The target is a bacterial serine O-acetyltransferase.

Target sequence: MNSLFQDWDVNVGNPKGRAVLVFWRLCRAIRSLPGGLWLLGSPLLLLYVVGVEWIMGIELGYSTRIGTRLRLYHASGLVVHPAAVIGDDCILRQGVTIGYRQAGEGVPVLGNNVEIGCGAILLGAIRVGDGAKIGAGAVVIKDVPAGAVAAGNPAKVIRAQQA

Starting minibinder sequence: DEIEKVEKVFKELIEELKKKYKEYKQDKGKDDKEVMIELLEILLKYFKELIKILEKNKDDPDAKILLFMMKIVYIMLKIMYGALKKEKDNN

The predicted pose of the binder on its target:
């Protein structure tokens, strides 16, 4: 079982992000309990949905596949489709949307060390490569190569991989 | 330190819940309400311990937020426990 505090050290000075992520990891662990046992954690799961998702406006479901050491800054207005995949060491900020473009389409898969600027929108069955950086307010509807910087609407690669 | 203590308590909670689940699956004659009461007692025990650990550092902003969250969960669990105990006693 992974640590409840696996995101703690990368969120120094960010009590809100630390609390949300500890809560997320706790809900994930409870939801993973075998058989119907996770139903006993229903008050905790409901508190997460109402408190974090509805009241704080951070729609980051505890069933979404997320790696370790997530940095979560401000995060109000974050919307992440539950089928999305987010690798290790990623950064998510307020107002980011990660979802499908049309019903029945796939959703984004983010590699490791991906940084997403505030207000960015990532849509469809796209891959964002390891170490990619997405500019604030970017609308990403095509793959972003590893290490690339993409910005604009629609987003374009404005800087290729940096060593 | 305090983070490690919290982690240890949570891991013990999960293991105890898994153990109780295995016992429940093996004993098909157990009353479902009685099993639920036992599981809530486990949850209350461990959340009380988590709160005690966090209260030792309640002036730390990070511990303060976690403590507030744990207290809310604890209150919800106590309400559920009390309601279920009353229903069982009335039957």
């Amino acid at each position: 079982m992974n640590s409840l505090f696996q995101d703690w050290d990368v969120n120094v000075g960010n009590p809100k992000g630390r609390a949300v992520l500890v809560f997320w990891r706790l809900c994930r662990a409870i939801r993973s309990l075998p058989g119907g046992l996770w139903l006993l954690g229903s008050p905790l799961l409901l508190l997460y949905v109402v408190g974090v998702e509805w009241i704080m406006g951070i729609e980051l479901g505890y069933s979404t596949r997320i790696g370790t050491r997530l940095r979560l800054y401000h995060a109000s207005g974050l919307v992440v489709h539950p089928a999305a995949v987010i690798g290790d060491d990623c950064i998510l900020r307020q107002g980011v949307t990660i979802g499908y473009r049309q019903a029945g389409e796939g959703v984004p898969v983010l590699g490791n060390n991906v940084e997403i600027g505030c207000g960015a929108i990532l849509l469809g069955a796209i891959r964002v490569g390891d170490g990619a950086k997405i500019g604030a307010g970017a609308v990403v509807i095509k793959d972003v190569p590893a290490g690339a910087v993409a910005a604009g609407n629609p987003a374009k690669v404005i800087r290729a991989q940096q060593a | 330190d305090e983070i490690e203590k919290v982690e240890k308590v949570f891991k013990e909670l999960i293991e105890e819940l898994k153990k109780k689940y295995k016992e429940y699956k093996q004993d098909k004659g157990k009353d479902d309400k009685e099993v639920m009461i036992e599981l809530l007692e486990i949850l209350l025990k461990y959340f009380k311990e988590l709160i005690k650990i966090l209260e030792k550092n309640k002036d730390d902003p990070d511990a303060k937020i976690l403590l507030f969250m744990m207290k809310i969960v604890y209150i919800m669990l106590k309400i559920m426990y009390g309601a279920l105990k009353k229903e069982k006693d009335n039957n």

All structures and effects described here come from computed models and their interface scores, and none has been measured in an experiment.

Trial 1 introduces F10L in the binder's first helix and M76D in its third, and the pair is predicted to impair binding. F10L trades an aromatic ring for a smaller aliphatic group, while M76D puts a short, charged side chain in place of a flexible, nonpolar one. Neither this variant nor the starting design can be placed reliably on the target, so there are no contacts to compare. The loss of hydrophobic surface is a possible cause, but the two mutations cannot be judged separately. The starting design remains the template, the sequence on which the next trial is built.

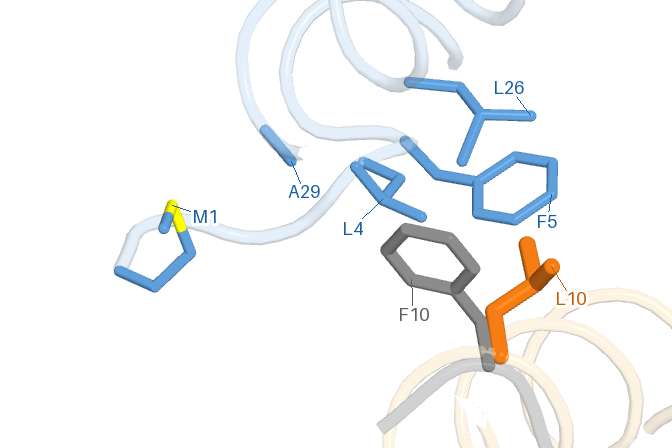
The F10L mutation is shown with the old side chain in gray, the new one in orange, and target residues Met1, Leu4, Phe5, Leu26 and Ala29 in blue. Here and below, any dashes link polar atoms that lie close in one sampled model; the text counts only contacts that most of the models share.

Trial 2 makes I3L, near the beginning of the first helix, and scores about level with the template. Isoleucine and leucine have the same size and similar hydrophobicity, differing in where the chain branches. So mild a change leaves the binding mode as uncertain as before, and Ile3 stays.

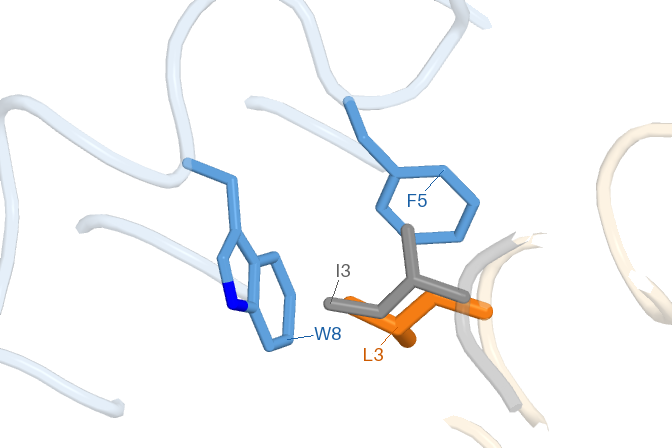
Binder mutation I3L is drawn with target Phe5 and Trp8.

In trial 3, I14R in the first helix and L66F in the third come out behind in the prediction. One replaces a hydrophobic side chain with a long, positively charged one, and the other adds the bulk of a rigid ring. Either could disturb a close-fitting nonpolar surface, but with no dependable model of the complex the cause remains open. Both are discarded.

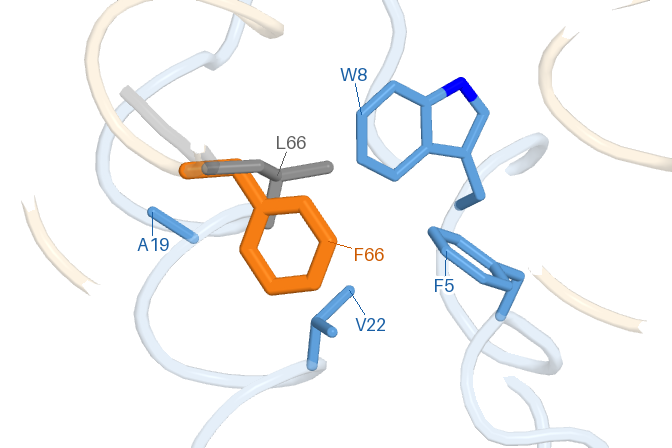
Binder mutation L66F is drawn with target Phe5, Trp8, Ala19 and Val22.

Trial 4 tests E7Y, which is disfavored by the calculation. This first-helix position loses its negative charge and gains a large aromatic side chain. The binder still finds no well-defined placement, so no particular contact can be blamed, and the template keeps Glu7.

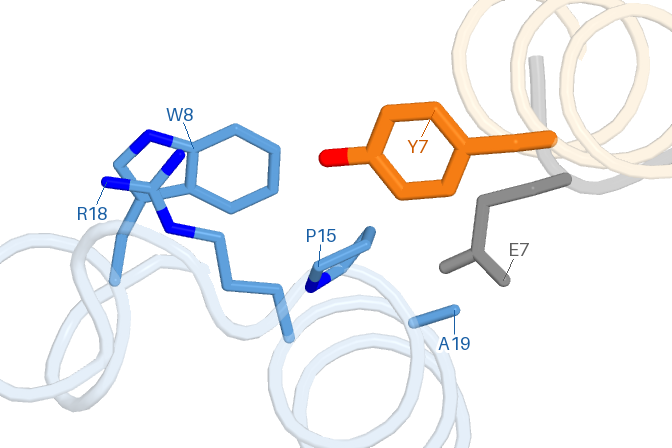
E7Y is shown with target Trp8, Pro15, Arg18 and Ala19, the old binder being laid onto the new pose.

Trial 5 combines L43I in the second helix with D62E in the third, and the result is inferior by the score. Both mutations look conservative: the first moves a branch closer to the backbone, and the second lengthens an acidic side chain by one carbon. The docking is uncertain before and after, so contacts offer no explanation. Neither is kept.

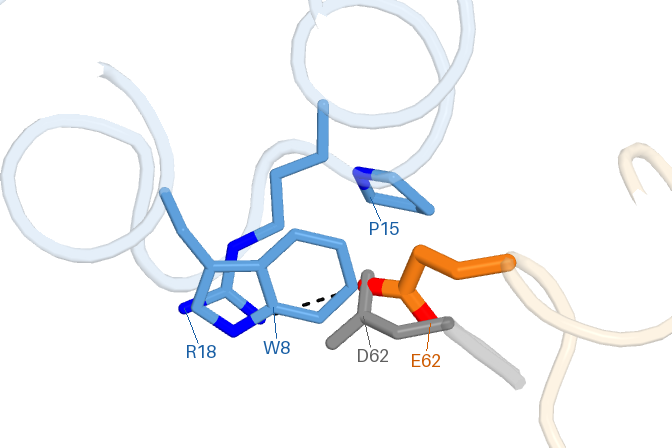
Binder mutation D62E is drawn with target Trp8, Pro15 and Arg18.

Trial 6 makes E7D, and this is predicted to improve binding. With Glu7 the binder had no settled position on the target, whereas with Asp7 it does. The aspartate forms hydrogen bonds to target Ser3 and to the backbone of target Leu4, and it rests against Ser3 and Phe5, all in the loop at the target's N-terminal end.

The charge is unchanged, which points to geometry as the explanation. Aspartate holds its carboxylate closer to the helix than glutamate does and has less freedom to move, so it may meet the loop's hydrogen-bond donors at just the right distance. The earlier tyrosine, long and uncharged, would be poorly suited to that job. E7D enters the template.

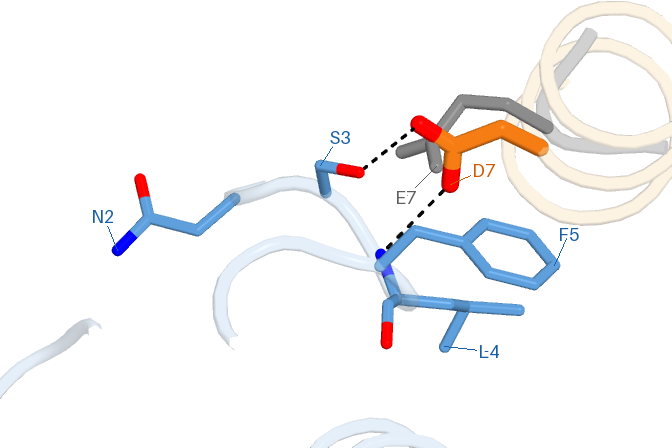
Binder mutation E7D is drawn with target Asn2, Ser3, Leu4 and Phe5.

Trial 7 pairs K18I in the first helix with M69I in the third, and the prediction is essentially unchanged. Binder residue 18 touches target Leu33 whether it is lysine or isoleucine. Ile69 keeps the methionine's contact with target Phe23 and also reaches Leu47. Elsewhere, binder Tyr21 meets target Pro34, and binder Leu39 meets target Leu37. These added contacts bring no clear predicted benefit, a reminder that touching more residues need not mean fitting better. The template stays as it is.

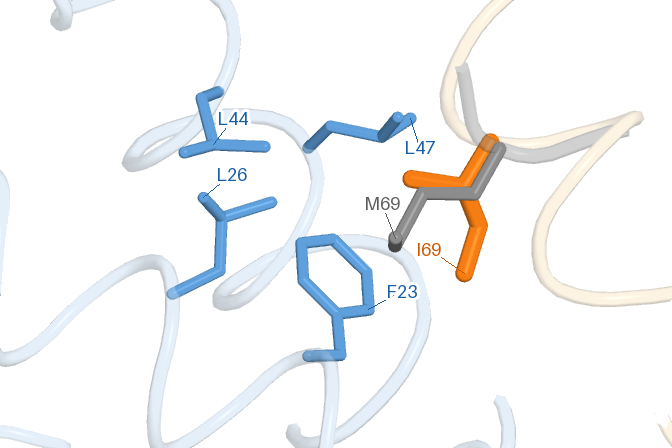
Binder mutation M69I is drawn with target Phe23, Leu26, Leu44 and Leu47.

Trial 8 makes K18I again, this time with L43F, and the variant scores above the template. Ile18 lies against target Leu33 as the lysine did, offering a wholly nonpolar partner to a nonpolar residue. In the second helix, Leu43 reached only target Leu40, while Phe43 extends to Ile30 and Gly41 as well. A broad ring can lie close to a glycine, which has no side chain to get in the way.

Since K18I gave no gain when paired with M69I, the phenylalanine is a tempting explanation. However, neither mutation is tested alone, so the credit belongs to the pair. Both are carried forward.

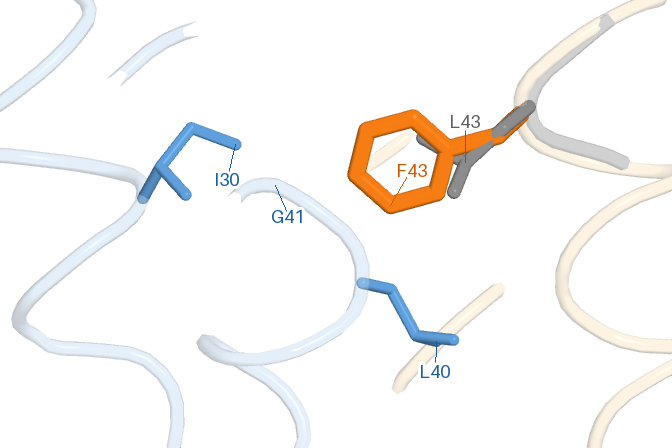
Binder mutation L43F is drawn with target Ile30, Leu40 and Gly41.

In trial 9, M70W in the third helix is disfavored by the calculation. Met70 contacts target Leu26, and the tryptophan contacts the same residue without finding another partner. The contacts therefore do not explain the decline, although the large, rigid indole may be harder to accommodate than methionine. The mutation is dropped.

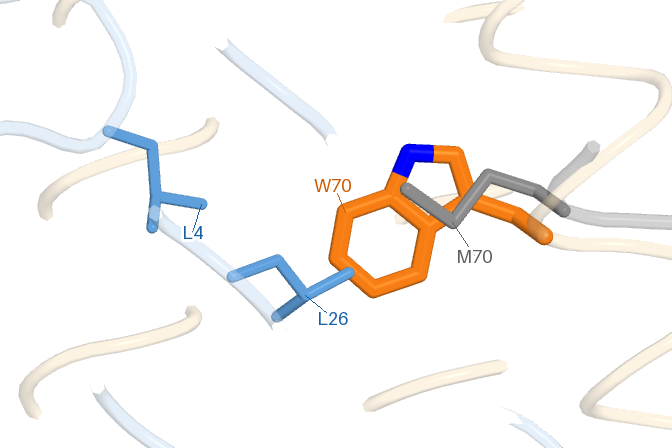
Binder mutation M70W is drawn with target Leu4 and Leu26.

Trial 10, D7L, comes out far behind in the prediction. Leucine is branched at the same carbon as aspartate and is roughly similar in shape, but its side chain cannot form the hydrogen bonds to target Ser3 and the Leu4 backbone. The binder as a whole loses its defined placement. Taken with the glutamate and tyrosine results, this suggests that position 7 needs both short reach and hydrogen-bond acceptors. Asp7 is retained.

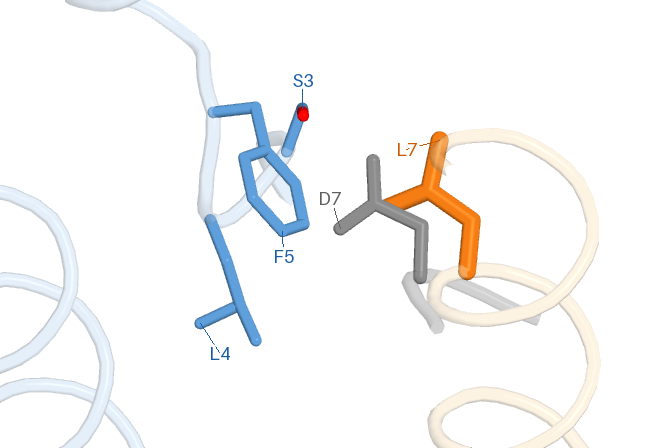
D7L is shown with target Ser3, Leu4 and Phe5, the variant being laid onto the earlier design's pose.

Trial 11 brings together D7Q and D62Y, which are predicted to impair binding severely. Again the model cannot settle on a position for the binder. Glutamine can form hydrogen bonds, but it has the length of glutamate and lacks the charge, so it probably substitutes poorly for Asp7. Binder Asp62 lies against target Trp8 and forms a salt bridge with target Arg18, an ion pair that tyrosine cannot make. Either loss could matter, and this trial cannot apportion them. The template keeps both aspartates.

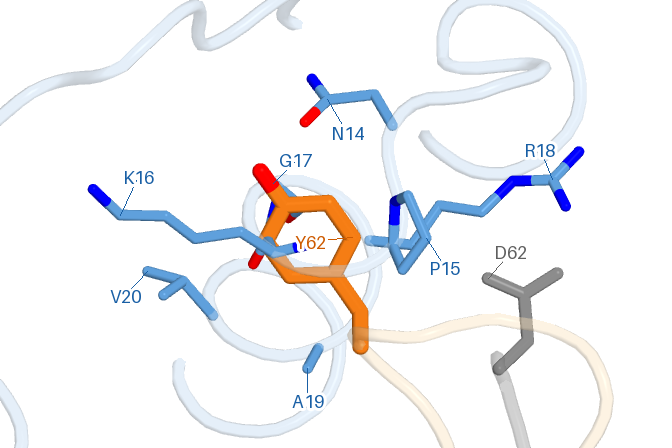
D62Y is shown with target Asn14, Pro15, Lys16, Gly17, Arg18, Ala19 and Val20, the variant being laid onto the earlier design's pose.

Trial 12 makes L39I in the second helix and scores below the template. Binder Leu39 touches target Leu40, and the isoleucine touches both Leu40 and Leu37, so lost contacts are not the explanation. Isoleucine branches next to the backbone and is somewhat less comfortable in a helix, which may play a part. Leucine remains at this position.

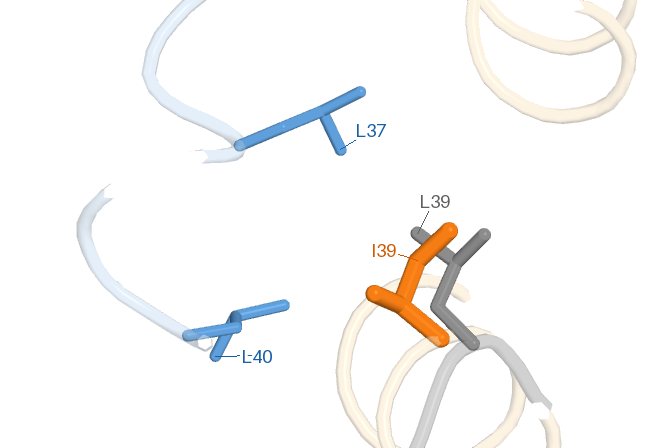
Binder mutation L39I is drawn with target Leu37 and Leu40.

In trial 13, K11A and L17Q, both in the first helix, are strongly disfavored by the calculation. In the template, Lys11 lies against target Met1, and Leu17 only grazes target Leu33 and Leu37. The variant can no longer be docked with any certainty. Alanine removes the long carbon chain through which lysine can contact a methionine, while glutamine puts a polar amide near a leucine-rich patch and might also unsettle the binder's own helical bundle. Which matters more is unknown, and neither mutation is kept.

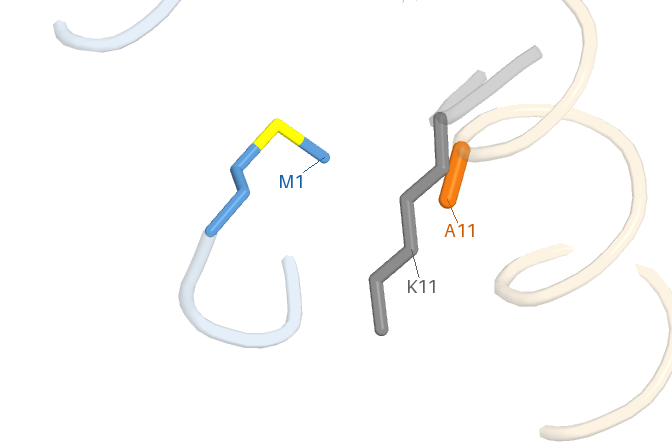
K11A is shown with target Met1, the variant being laid onto the earlier design's pose.

Trial 14 introduces M70F and L77H in the third helix, and the variant is far superior by the score. Phe70 makes only glancing contact with target Leu26, less than the methionine did. Leu77 touched target Pro43, whereas His77 touches Pro43 and Leu44 and forms a hydrogen bond to the backbone of target Leu40. Histidine suits such a site because its ring can lie against nonpolar side chains while a ring nitrogen engages the backbone.

The rest of the interface shifts too. Binder Leu17 now reaches target Leu40, binder Phe47 reaches target Leu26, and binder Tyr21 forms a hydrogen bond to the backbone of target Gly35. Binder Phe43 gives up its contacts with target Ile30 and Gly41. The gain may thus reflect a better seating of the whole binder, and it cannot be assigned to either mutation alone. Both join the template.

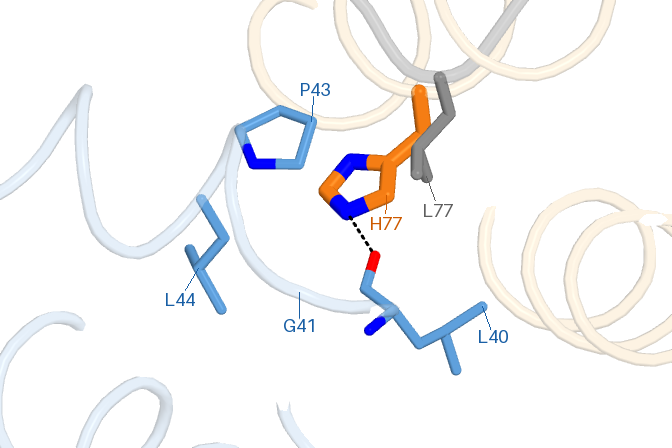
Binder mutation L77H is drawn with target Leu40, Gly41, Pro43 and Leu44.

Trial 15 enlarges two aromatic residues through F43W and F70Y, and it comes out behind in the prediction. Trp43 reaches target Ile30 and Gly41 in addition to Leu40, and Tyr70 sits more firmly against target Leu26 than Phe70 did. Farther away, binder Tyr21 moves to target Pro34, losing both its contact and its hydrogen bond with Gly35, and binder Met36 parts from target Leu40. One reading is that the extra bulk improves local contact while nudging the binder out of register elsewhere. The two phenylalanines stay.

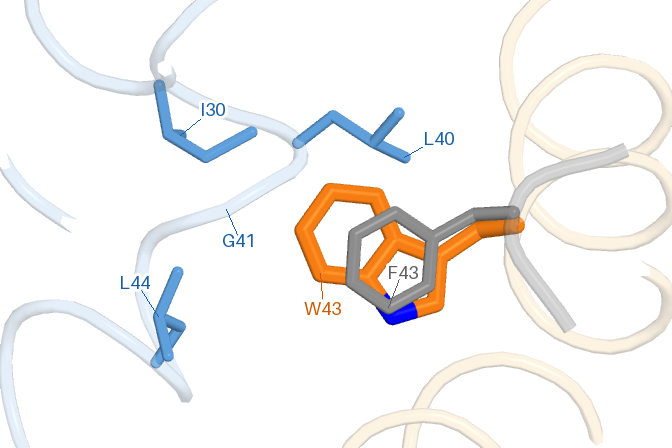
Binder mutation F43W is drawn with target Ile30, Leu40, Gly41 and Leu44.

Trial 16 tests Y21R in the first helix, with no appreciable change in predicted binding. Arginine preserves the hydrogen bond to the backbone of target Gly35 and the contact with Leu37. It no longer lies as closely against Gly35, and binder Leu39 loses touch with target Leu37. This suggests that a long side chain with a hydrogen-bond donor is enough here, whether or not it is aromatic. The template keeps Tyr21.

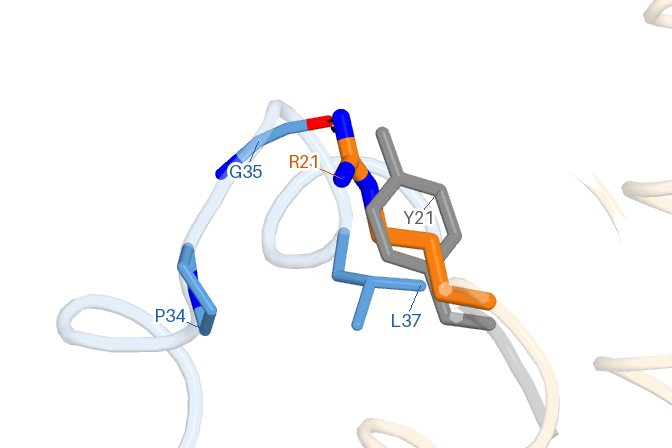
Binder mutation Y21R is drawn with target Pro34, Gly35 and Leu37.

Trial 17 makes E87A near the end of the third helix and scores much the same as the template. Neither the glutamate nor the alanine has any lasting contact with the target, so a neutral result is unsurprising. The mutation is not adopted.

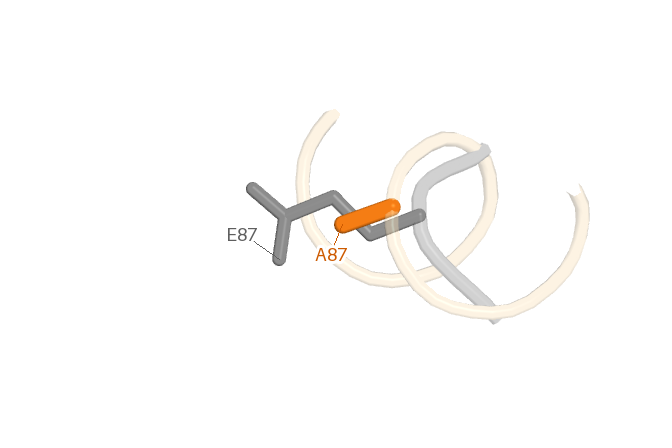
Binder mutation E87A is shown, with no target residue close enough to be drawn.

The best design overall is the one from trial 14, which carries E7D, K18I, L43F, M70F and L77H. It scores far above the starting design and has a confidently predicted interface.

Final sequence: DEIEKVDKVFKELIEELIKKYKEYKQDKGKDDKEVMIELLEIFLKYFKELIKILEKNKDDPDAKILLFMFKIVYIMHKIMYGALKKEKDNN

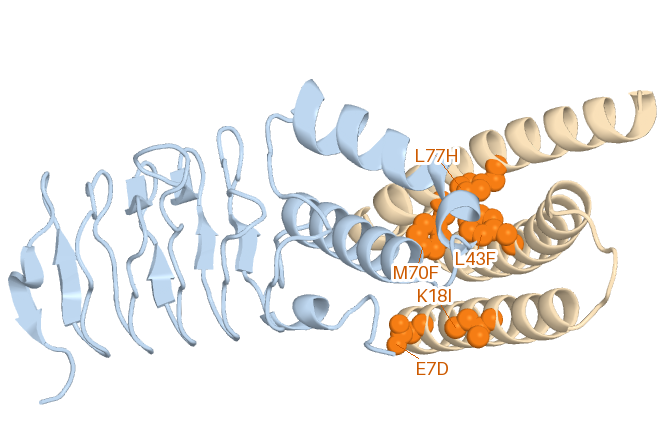
The whole final complex is shown with the target in pale blue, the binder in pale orange, and the side chains that differ from the start as orange spheres.

The predictions favor a broad hydrophobic face held in place by a few polar contacts. On the binder's first helix, Ile3, Val6, Phe10 and the carbon chain of Lys11 cover the target's Met1, Leu4, Phe5 and Trp8, with Phe10 also reaching Leu26 and Ala29. Binder Ile14 and Ile18 meet target Leu33. Binder Leu17, Met36, Leu39, Leu40 and Phe43 gather around target Leu37, Leu39 and Leu40, while binder Phe47 meets target Leu26. On the third helix, Ile65, Leu66, Met69, Ile72, Val73, Met76 and Met80 line a target surface that includes Ala19, Val22, Phe23, Pro43, Leu44 and Leu47. Nonpolar surface appears to suit these positions, though many were never varied.

Among the polar contacts, the clearest preference is for aspartate at binder position 7, bonding to target Ser3 and the Leu4 backbone. The favored design also has Asp62 opposite target Arg18, a long donor such as tyrosine or arginine at position 21 for the target Gly35 backbone, and His77 at the target Leu40 backbone, introduced together with Phe70.

The calculations argue against longer or nonpolar replacements for Asp7, tryptophan at position 70, and isoleucine at position 39. On the less direct evidence of paired mutations, they also discourage replacing Asp62, enlarging Phe43 and Phe70 together, and putting charged or amide side chains at positions 14, 17 and 76. Extra contacts alone do not reliably improve predicted binding to this target, and added bulk is best judged by whether the hydrogen bonds elsewhere survive it.